User: Which surface of the target does this binder cover? The target is the DUF4359 domain-containing protein, from bacteria, and the binder is a nanobody.
Target sequence: MLAIALGGLVLAATAAEASSPDAWAKHEKEVISSCLKTSGLRNAQPVGKIVNFADDVGYDALLVRGNYPQAQMNNQVGQSLCLFNRKTRKAYTSEANQLKQPSTQSSQR
Starting binder sequence: QVQLQESGGGLVQAGGSLRLSCAASAADAIFVKMGWYRQAPGKERAAAAAAFWSGKTFAADSVKGRFTISRDNAKNTVYLQMNSLKPEDTAVYYCAAYDLDSDEDNYWGQGTQVTVSS

Expert: Mostly one helical face, with a loop beside it. The target's Pro21, Trp24, Ala25 and Ile32 make it greasy, while Glu28 and Lys29 add a negative and a positive charge. The loop brings Gln45, Pro46 and Gly48. All three binder loops (CDRs) take part: Val32 of CDR1 and Phe52 of CDR2 lie on the helix, and Asp103 of CDR3 forms a salt bridge with the target's Lys29. Binder numbers simply count along the chain. Everything here is computed: the structures are predicted, and each binding call is judged from those predicted interfaces, not from an experiment.

User: Take F52M/Y98V as the first design. In the parent sequence, Phe52 (CDR2) lies against the target's Pro21, Trp24, Ala25 and Glu28, and Tyr98 (CDR3) touches Ala25 and Lys29. Is this variant predicted to bind more tightly than the parent?

Expert: Yes, more tightly, by prediction, so both mutations join the parent sequence. Met52 keeps Pro21, Trp24 and Ala25 but drops Glu28, and Val98 only grazes Lys29. Contacts shrink at both positions, so they don't explain the gain, and the pair can't be separated here.

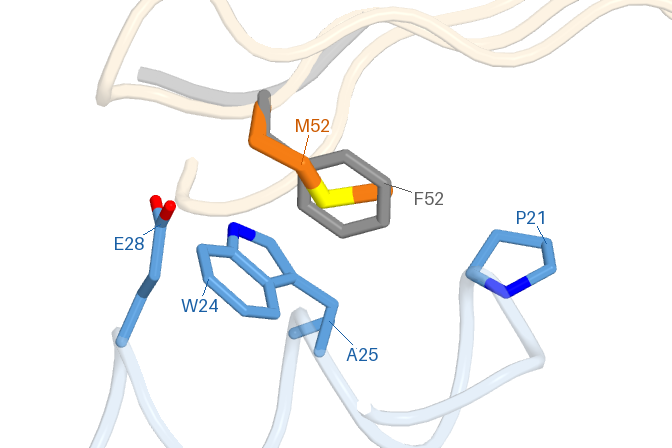
Close-up of F52M, with the old side chain in gray, the new one in orange and the target's Pro21, Trp24, Ala25 and Glu28 in blue. Dashes in these pictures mark polar contacts in a single prediction; the description keeps to bonds found in a majority of the models.

User: Next is W53S/L100Y. Trp53 (CDR2) bonds through its backbone to the target's Glu28, rests on Ile32 and Pro46, and its side chain hydrogen-bonds to the backbone of Gly48. Leu100 (CDR3) sits on Lys29 and Ile32. Could this pair boost the predicted affinity?

Expert: No, predicted binding likely stays level, and the parent sequence is unchanged. Ser53 keeps only a hydrogen bond to Glu28, while Tyr100 leaves Lys29 and reaches Ile32 and Leu36. Elsewhere, binder Tyr37 gains a hydrogen bond to the target's Asp22, but the backbone bonds from Asp28 to Gln45 and from Ser54 to Glu28 disappear. These gains and losses may roughly cancel.

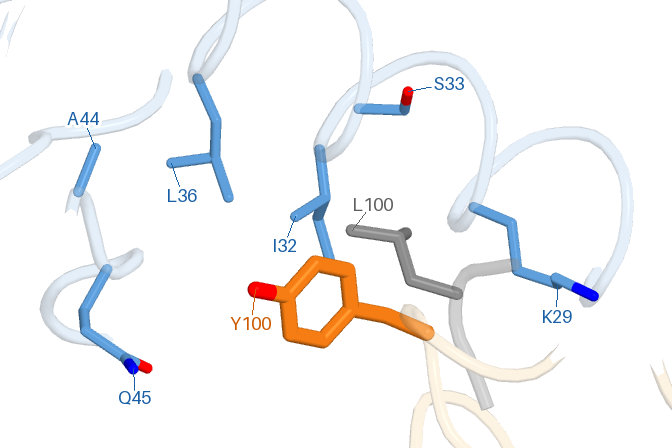
Close-up of L100Y, with the target's Lys29, Ile32, Ser33, Leu36, Ala44 and Gln45.

User: Now D28S/W53H. Asp28 (CDR1) holds the target's Gln45 through its backbone, and Trp53 has the contacts just described. After these mutations, is the predicted binding going down?

Expert: No, it is predicted to go up instead, and both mutations are carried forward. Ser28 keeps the backbone bond to Gln45, which doesn't depend directly on the side chain. His53 keeps its backbone bond to Glu28 and its place on Ile32 and Pro46, losing only the bond to Gly48. A smaller aromatic ring seems to serve at 53, though the two mutations came together.

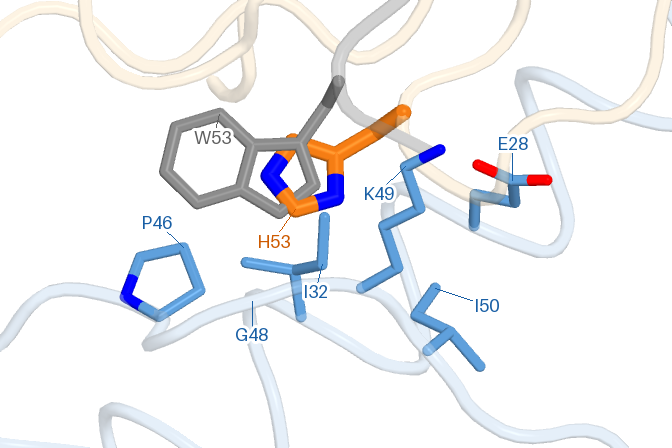
Close-up of W53H, with the target's Glu28, Ile32, Pro46, Gly48, Lys49 and Ile50.

User: Consider M52F alone, which puts the starting residue back. Met52 now touches the target's Pro21, Trp24, Ala25 and Glu28. Would the change disrupt predicted binding?

Expert: No, it is predicted to enhance binding, and Phe52 returns to the parent sequence. It touches the same four residues. Nearby, His53 now reaches the target's Lys49 and hydrogen-bonds to the backbone of Ile50, and Ser54 touches Ile50, while a salt bridge from binder Lys33 to Asp22 is lost. A flat aromatic ring probably suits Trp24 better than a flexible Met. It also suggests that F52M was not what helped the first design, although positions 28 and 53 have changed since.

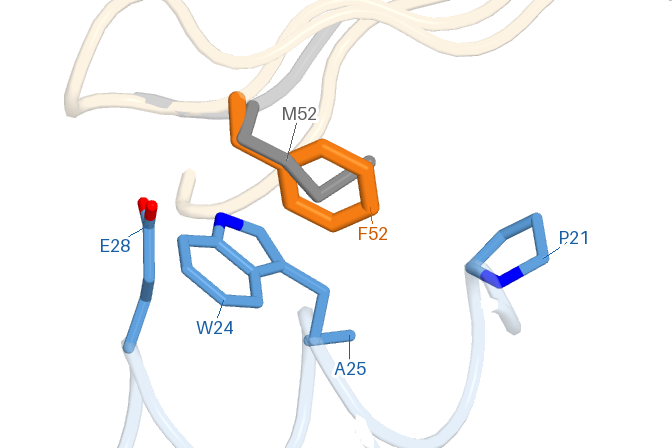
Close-up of M52F, with the target's Pro21, Trp24, Ala25 and Glu28.

User: S28N/K56G changes two loops. Ser28 bonds to the target's Gln45 through its backbone, and Lys56 (CDR2) lies along Trp24. Does predicted binding survive intact?

Expert: No, it is predicted to weaken greatly, so the parent sequence stays. The model gives no dependable placement for this variant, so its contacts can't be read. Glycine has no side chain to cover Trp24, which may contribute, but Asn28 changed at the same time.

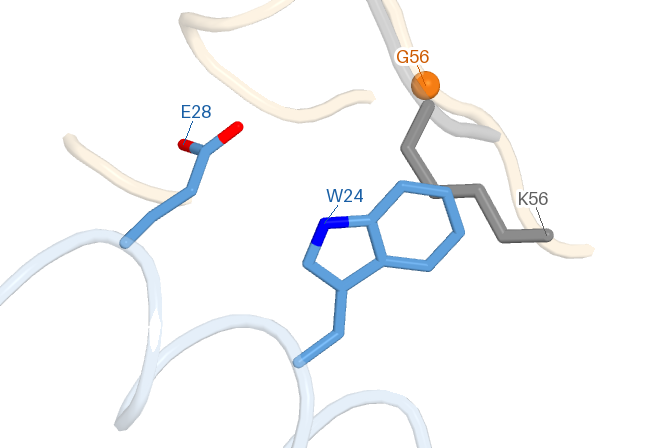
Close-up of K56G, with the target's Trp24 and Glu28.

User: What about I30N/V98E? Ile30 (CDR1) nestles against the target's Ile32, Gln45 and Pro46, while Val98 grazes Lys29. Is the variant predicted to bind more tightly than the parent?

Expert: No, far less tightly, by prediction, and neither mutation is kept. Glu98 does form a salt bridge with Lys29, and Asn30 hydrogen-bonds to Gln45 while still touching Pro46. But Asn30 loses Ile32, His53 loses Pro46 and its bond to Ile50, and Phe58 leaves Ser19. A polar side chain is probably a poor partner for Ile32, and the new salt bridge doesn't make up for the losses.

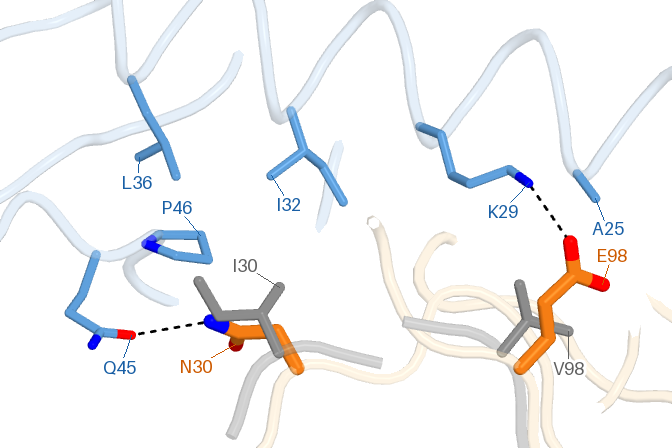
Close-up of I30N and V98E, with the target's Ala25, Lys29, Ile32, Leu36, Gln45 and Pro46.

User: V32Q is a single mutation. Val32 (CDR1) sits on the target's Ala25, Glu28 and Lys29. Could glutamine there boost the predicted affinity?

Expert: No, it likely reduces predicted binding, and by a wide margin, so Val32 stays. The binder is modelled in a different pose, where Gln32 has no lasting contact with the target. The likely reason is that a polar amide replaces a compact greasy side chain in the middle of the interface.

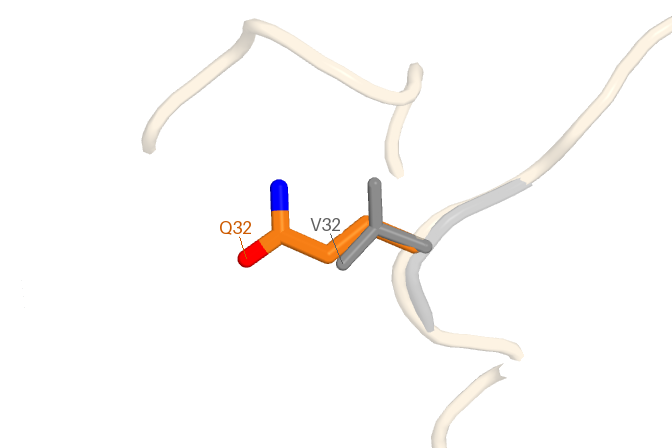
Close-up of V32Q, with the old binder laid onto the new pose and no target residue near enough to be drawn.

User: F52I/V98Y returns position 98 to its starting residue. Phe52 covers the target's Pro21, Trp24, Ala25 and Glu28, and Val98 grazes Lys29. After these mutations, is the predicted binding going down?

Expert: Yes, it is predicted to go down sharply, and the parent sequence stands. No reliable pose comes out, so the contacts can't explain the drop. Ile52 is greasy but lacks the aromatic ring, which may matter beside Trp24. Tyr98 could equally share the blame.

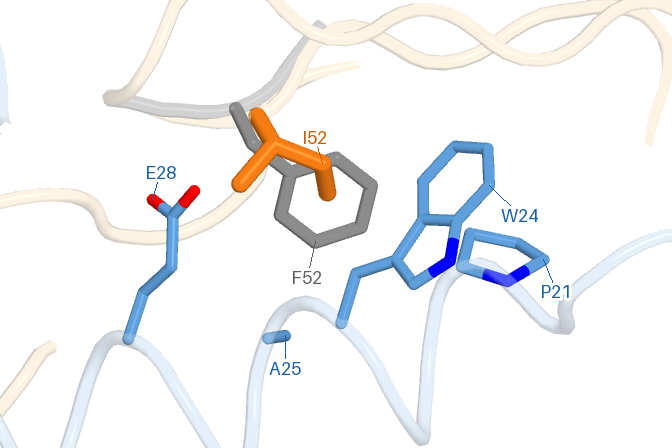
Close-up of F52I, with the target's Pro21, Trp24, Ala25 and Glu28.

User: In V32Y/K56M, Val32 starts on the target's Ala25, Glu28 and Lys29, and Lys56 on Trp24. Would this pair disrupt predicted binding?

Expert: Yes, binding is predicted to be disrupted, though less severely than with V32Q, and neither mutation is kept. Tyr32 and Met56 touch the same target residues as before; the one listed loss is Phe58's contact with Ser19. The contacts explain little. Tyrosine's bulk in valine's place is one possible cause, but Met56 can't be ruled out.

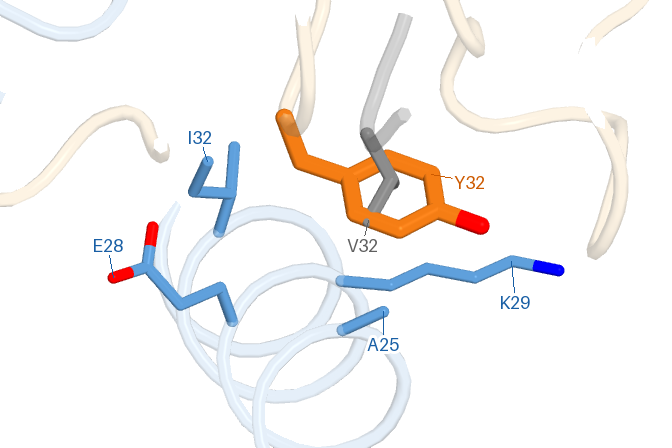
Close-up of V32Y, with the target's Ala25, Glu28, Lys29 and Ile32.

User: H53Y/F58W swaps one ring for another at two CDR2 positions. His53 bonds to the target's Glu28 through its backbone and to the backbone of Ile50 through its side chain, and touches Ile32, Pro46, Lys49 and Ile50. Phe58 covers Ser19, Ser20, Pro21 and Trp24. Does predicted binding survive intact?

Expert: No, it is predicted to weaken greatly, and the parent sequence is unchanged. Tyr53 keeps Glu28, Ile32 and Pro46 but trades its bond at Ile50 for one to the backbone of Gly48. Trp58 keeps only Pro21. The backbone bond from Ser28 to Gln45 goes too, as does one from framework Asn73 to Gly48. Tryptophan may be too large for the place Phe58 fills, though the two changes aren't separated.

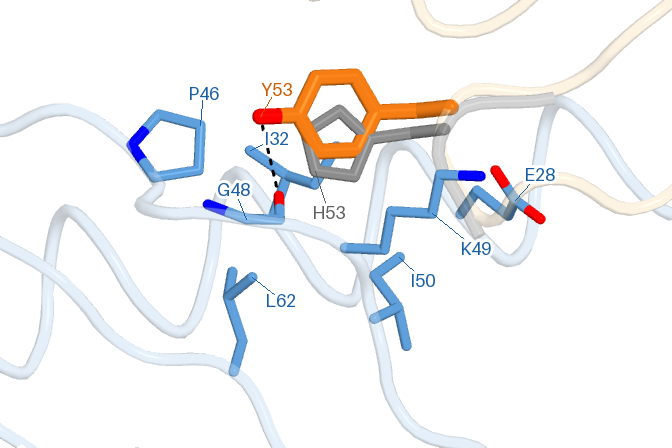
Close-up of H53Y, with the target's Glu28, Ile32, Pro46, Gly48, Lys49, Ile50 and Leu62.

User: S54K/L100M is next. Ser54 (CDR2) hydrogen-bonds to the target's Glu28 through both backbone and side chain and touches Ile50. Leu100 sits on Lys29 and Ile32. Is this variant predicted to bind more tightly than the parent?

Expert: No, far less tightly, by prediction, so Ser54 and Leu100 remain. A lysine might be expected to attract Glu28, yet no trustworthy pose emerges to show it. The contacts therefore give no explanation. Replacing a small serine with a long side chain is a plausible problem, but L100M is also present.

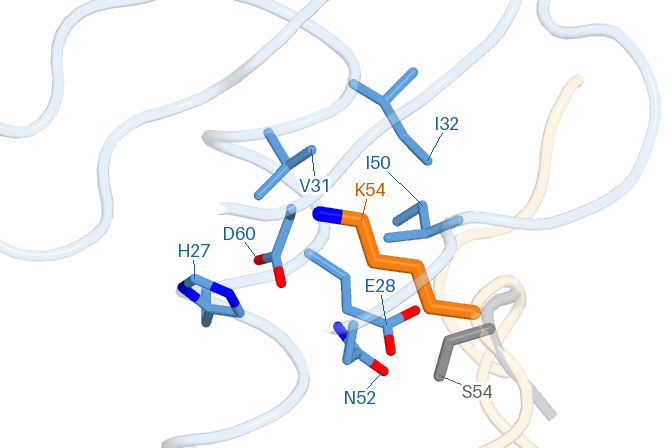
Close-up of S54K, laid onto the earlier design's pose, with the target's His27, Glu28, Val31, Ile32, Ile50, Asn52 and Asp60.

User: I30H/K56I touches CDR1 and CDR2. Ile30 rests on the target's Ile32, Gln45 and Pro46, and Lys56 on Trp24. Could it boost the predicted affinity?

Expert: No, it likely reduces predicted binding, again by a lot, and the parent sequence stays. Ile56 still covers Trp24, but His30 finds no stable partner. Binder Lys33 gains a salt bridge with the target's Asp22, while Ser28 loses its bond to Gln45 and His53 loses Pro46 and its bond to Ile50. As with Asn30, a more polar side chain probably suits the Ile32 and Pro46 patch poorly, though both tests at position 30 carried a second mutation.

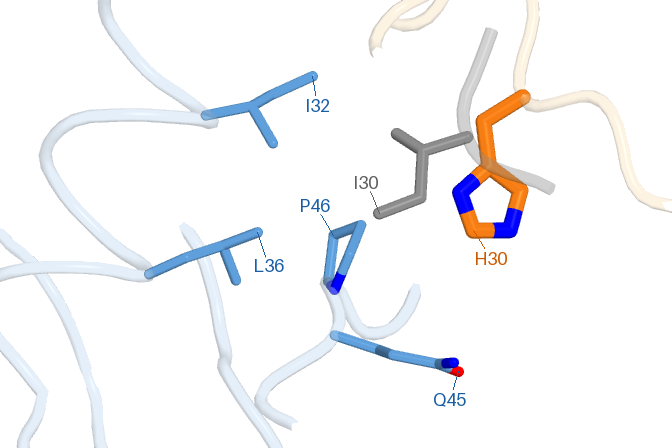
Close-up of I30H, with the target's Ile32, Leu36, Gln45 and Pro46.

User: V32Q/V98Q puts glutamine at two positions. Val32 sits on the target's Ala25, Glu28 and Lys29, and Val98 grazes Lys29. After these mutations, is the predicted binding going down?

Expert: Yes, it is predicted to go down sharply, and neither mutation is carried forward. The pose shifts again: Gln32 just brushes Lys49, and Gln98 has no steady contact. V32Q alone gave a similar collapse, so it is probably enough to explain this one. The result says little about Gln98.

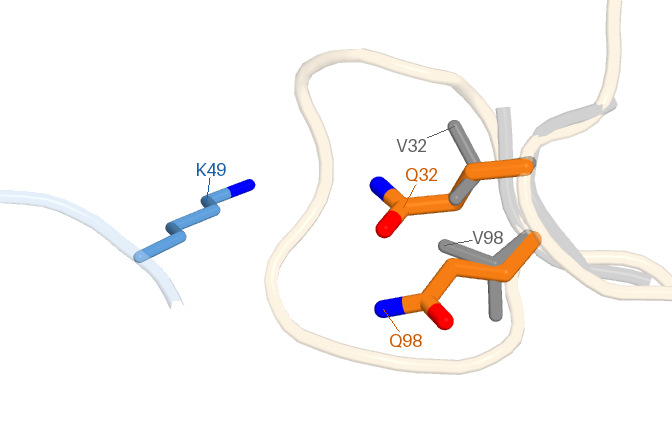
Close-up of V32Q and V98Q, with the old binder laid onto the new pose and the target's Lys49.

User: Then V98Q by itself, with Val32 kept. Val98 only grazes the target's Lys29. Would the mutation disrupt predicted binding?

Expert: No, it is predicted to enhance binding, and Gln98 enters the parent sequence. It lightly touches both Ala25 and Lys29. That is a small change, so the contacts explain only part of the gain. An uncharged polar side chain is at least a reasonable neighbor for a lysine.

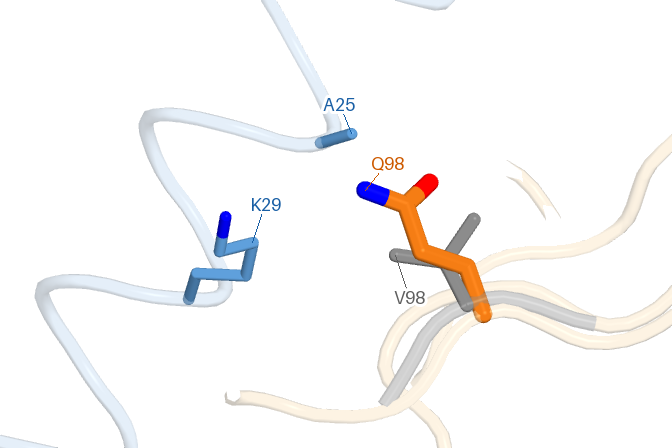
Close-up of V98Q, with the target's Ala25 and Lys29.

User: F52Y adds one hydroxyl to the ring that covers the target's Pro21, Trp24, Ala25 and Glu28. Does predicted binding survive intact?

Expert: No, it is predicted to weaken, so Phe52 stays. Tyr52 gains a hydrogen bond to the backbone of Pro21 but drops Glu28, and neighboring Phe58 loses Ser19, Ser20 and Trp24. The added polar group probably fits this greasy patch less well, and one new bond doesn't compensate.

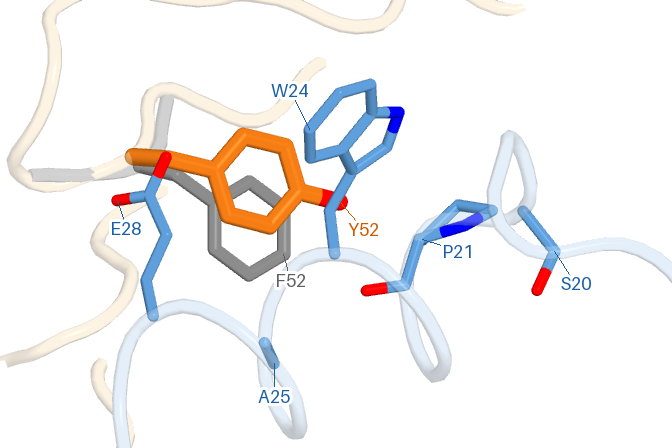
Close-up of F52Y, with the target's Ser20, Pro21, Trp24, Ala25 and Glu28.

User: F58Y makes the same kind of change at position 58, where Phe58 covers the target's Ser19, Ser20, Pro21 and Trp24. Is it predicted to bind more tightly than the parent?

Expert: No, far less tightly, by prediction, and Phe58 is retained. Tyr58 touches only Glu17 and Pro21. Binder Lys33 gains a salt bridge with Asp22 and Gln98 a hydrogen bond to Lys29, yet Ser28 loses its bond to Gln45 and His53 its contacts with Lys49 and the backbone of Ile50. The extra hydroxyl probably disfavors the greasy seat beside Trp24.

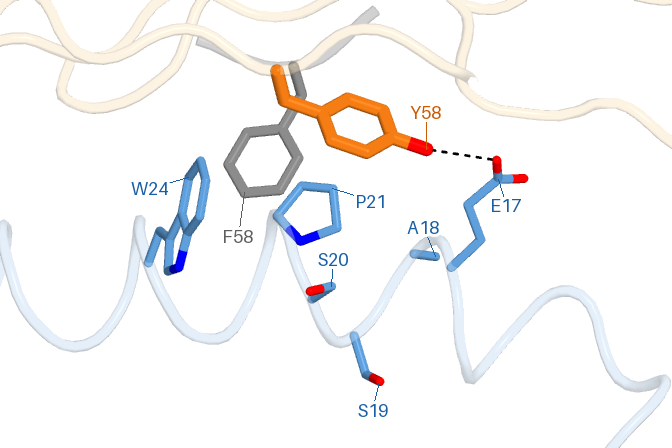
Close-up of F58Y, with the target's Glu17, Ala18, Ser19, Ser20, Pro21 and Trp24.

User: Which sequence is the overall best, and how does it differ from the start?

Expert: It is the parent sequence after V98Q. It differs from the start by D28S, W53H and Y98Q, with Phe52 back in place, and its predicted binding is far better than the starting design's.
Final binder sequence: QVQLQESGGGLVQAGGSLRLSCAASAASAIFVKMGWYRQAPGKERAAAAAAFHSGKTFAADSVKGRFTISRDNAKNTVYLQMNSLKPEDTAVYYCAAQDLDSDEDNYWGQGTQVTVSS

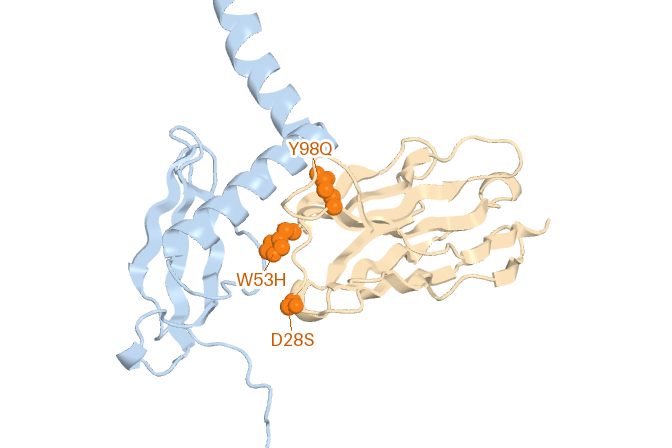
The whole final complex, with the target in pale blue, the binder in pale orange and the side chains that differ from the start as orange spheres.

User: So what does this target want from a binder?

Expert: The predictions favor a greasy core against the helix. Phe52 and Phe58 cover the target's Pro21 and Trp24, and both seem to need a plain aromatic ring: tyrosine is predicted to be worse at either position. Val32 should stay small and greasy, since glutamine there is predicted to be ruinous. Ile30 probably needs to stay greasy as well, facing Ile32 and Pro46, though its polar replacements were always tested in pairs.

Around that core, small polar groups do well. Ser54 holds Glu28, and His53 reaches the Pro46 to Ile50 loop. Ser28 is compatible with a backbone bond to Gln45. At 98, a light touch near Lys29 is favored: glutamine improves on valine, while glutamate and tyrosine appear only in failing pairs. Lys56 lies on Trp24, and every design that replaces it is predicted to be worse, always with a second mutation present. Leu100 covers Lys29 and Ile32, but its role is never isolated. Asp103 pairs its charge with Lys29 and was never varied, so keeping it is a sensible inference, not a tested lesson.

What to avoid is polarity in the greasy core, and trusting a single new hydrogen bond or salt bridge to pay for lost contacts there. Whether any of these designs really binds is still unknown.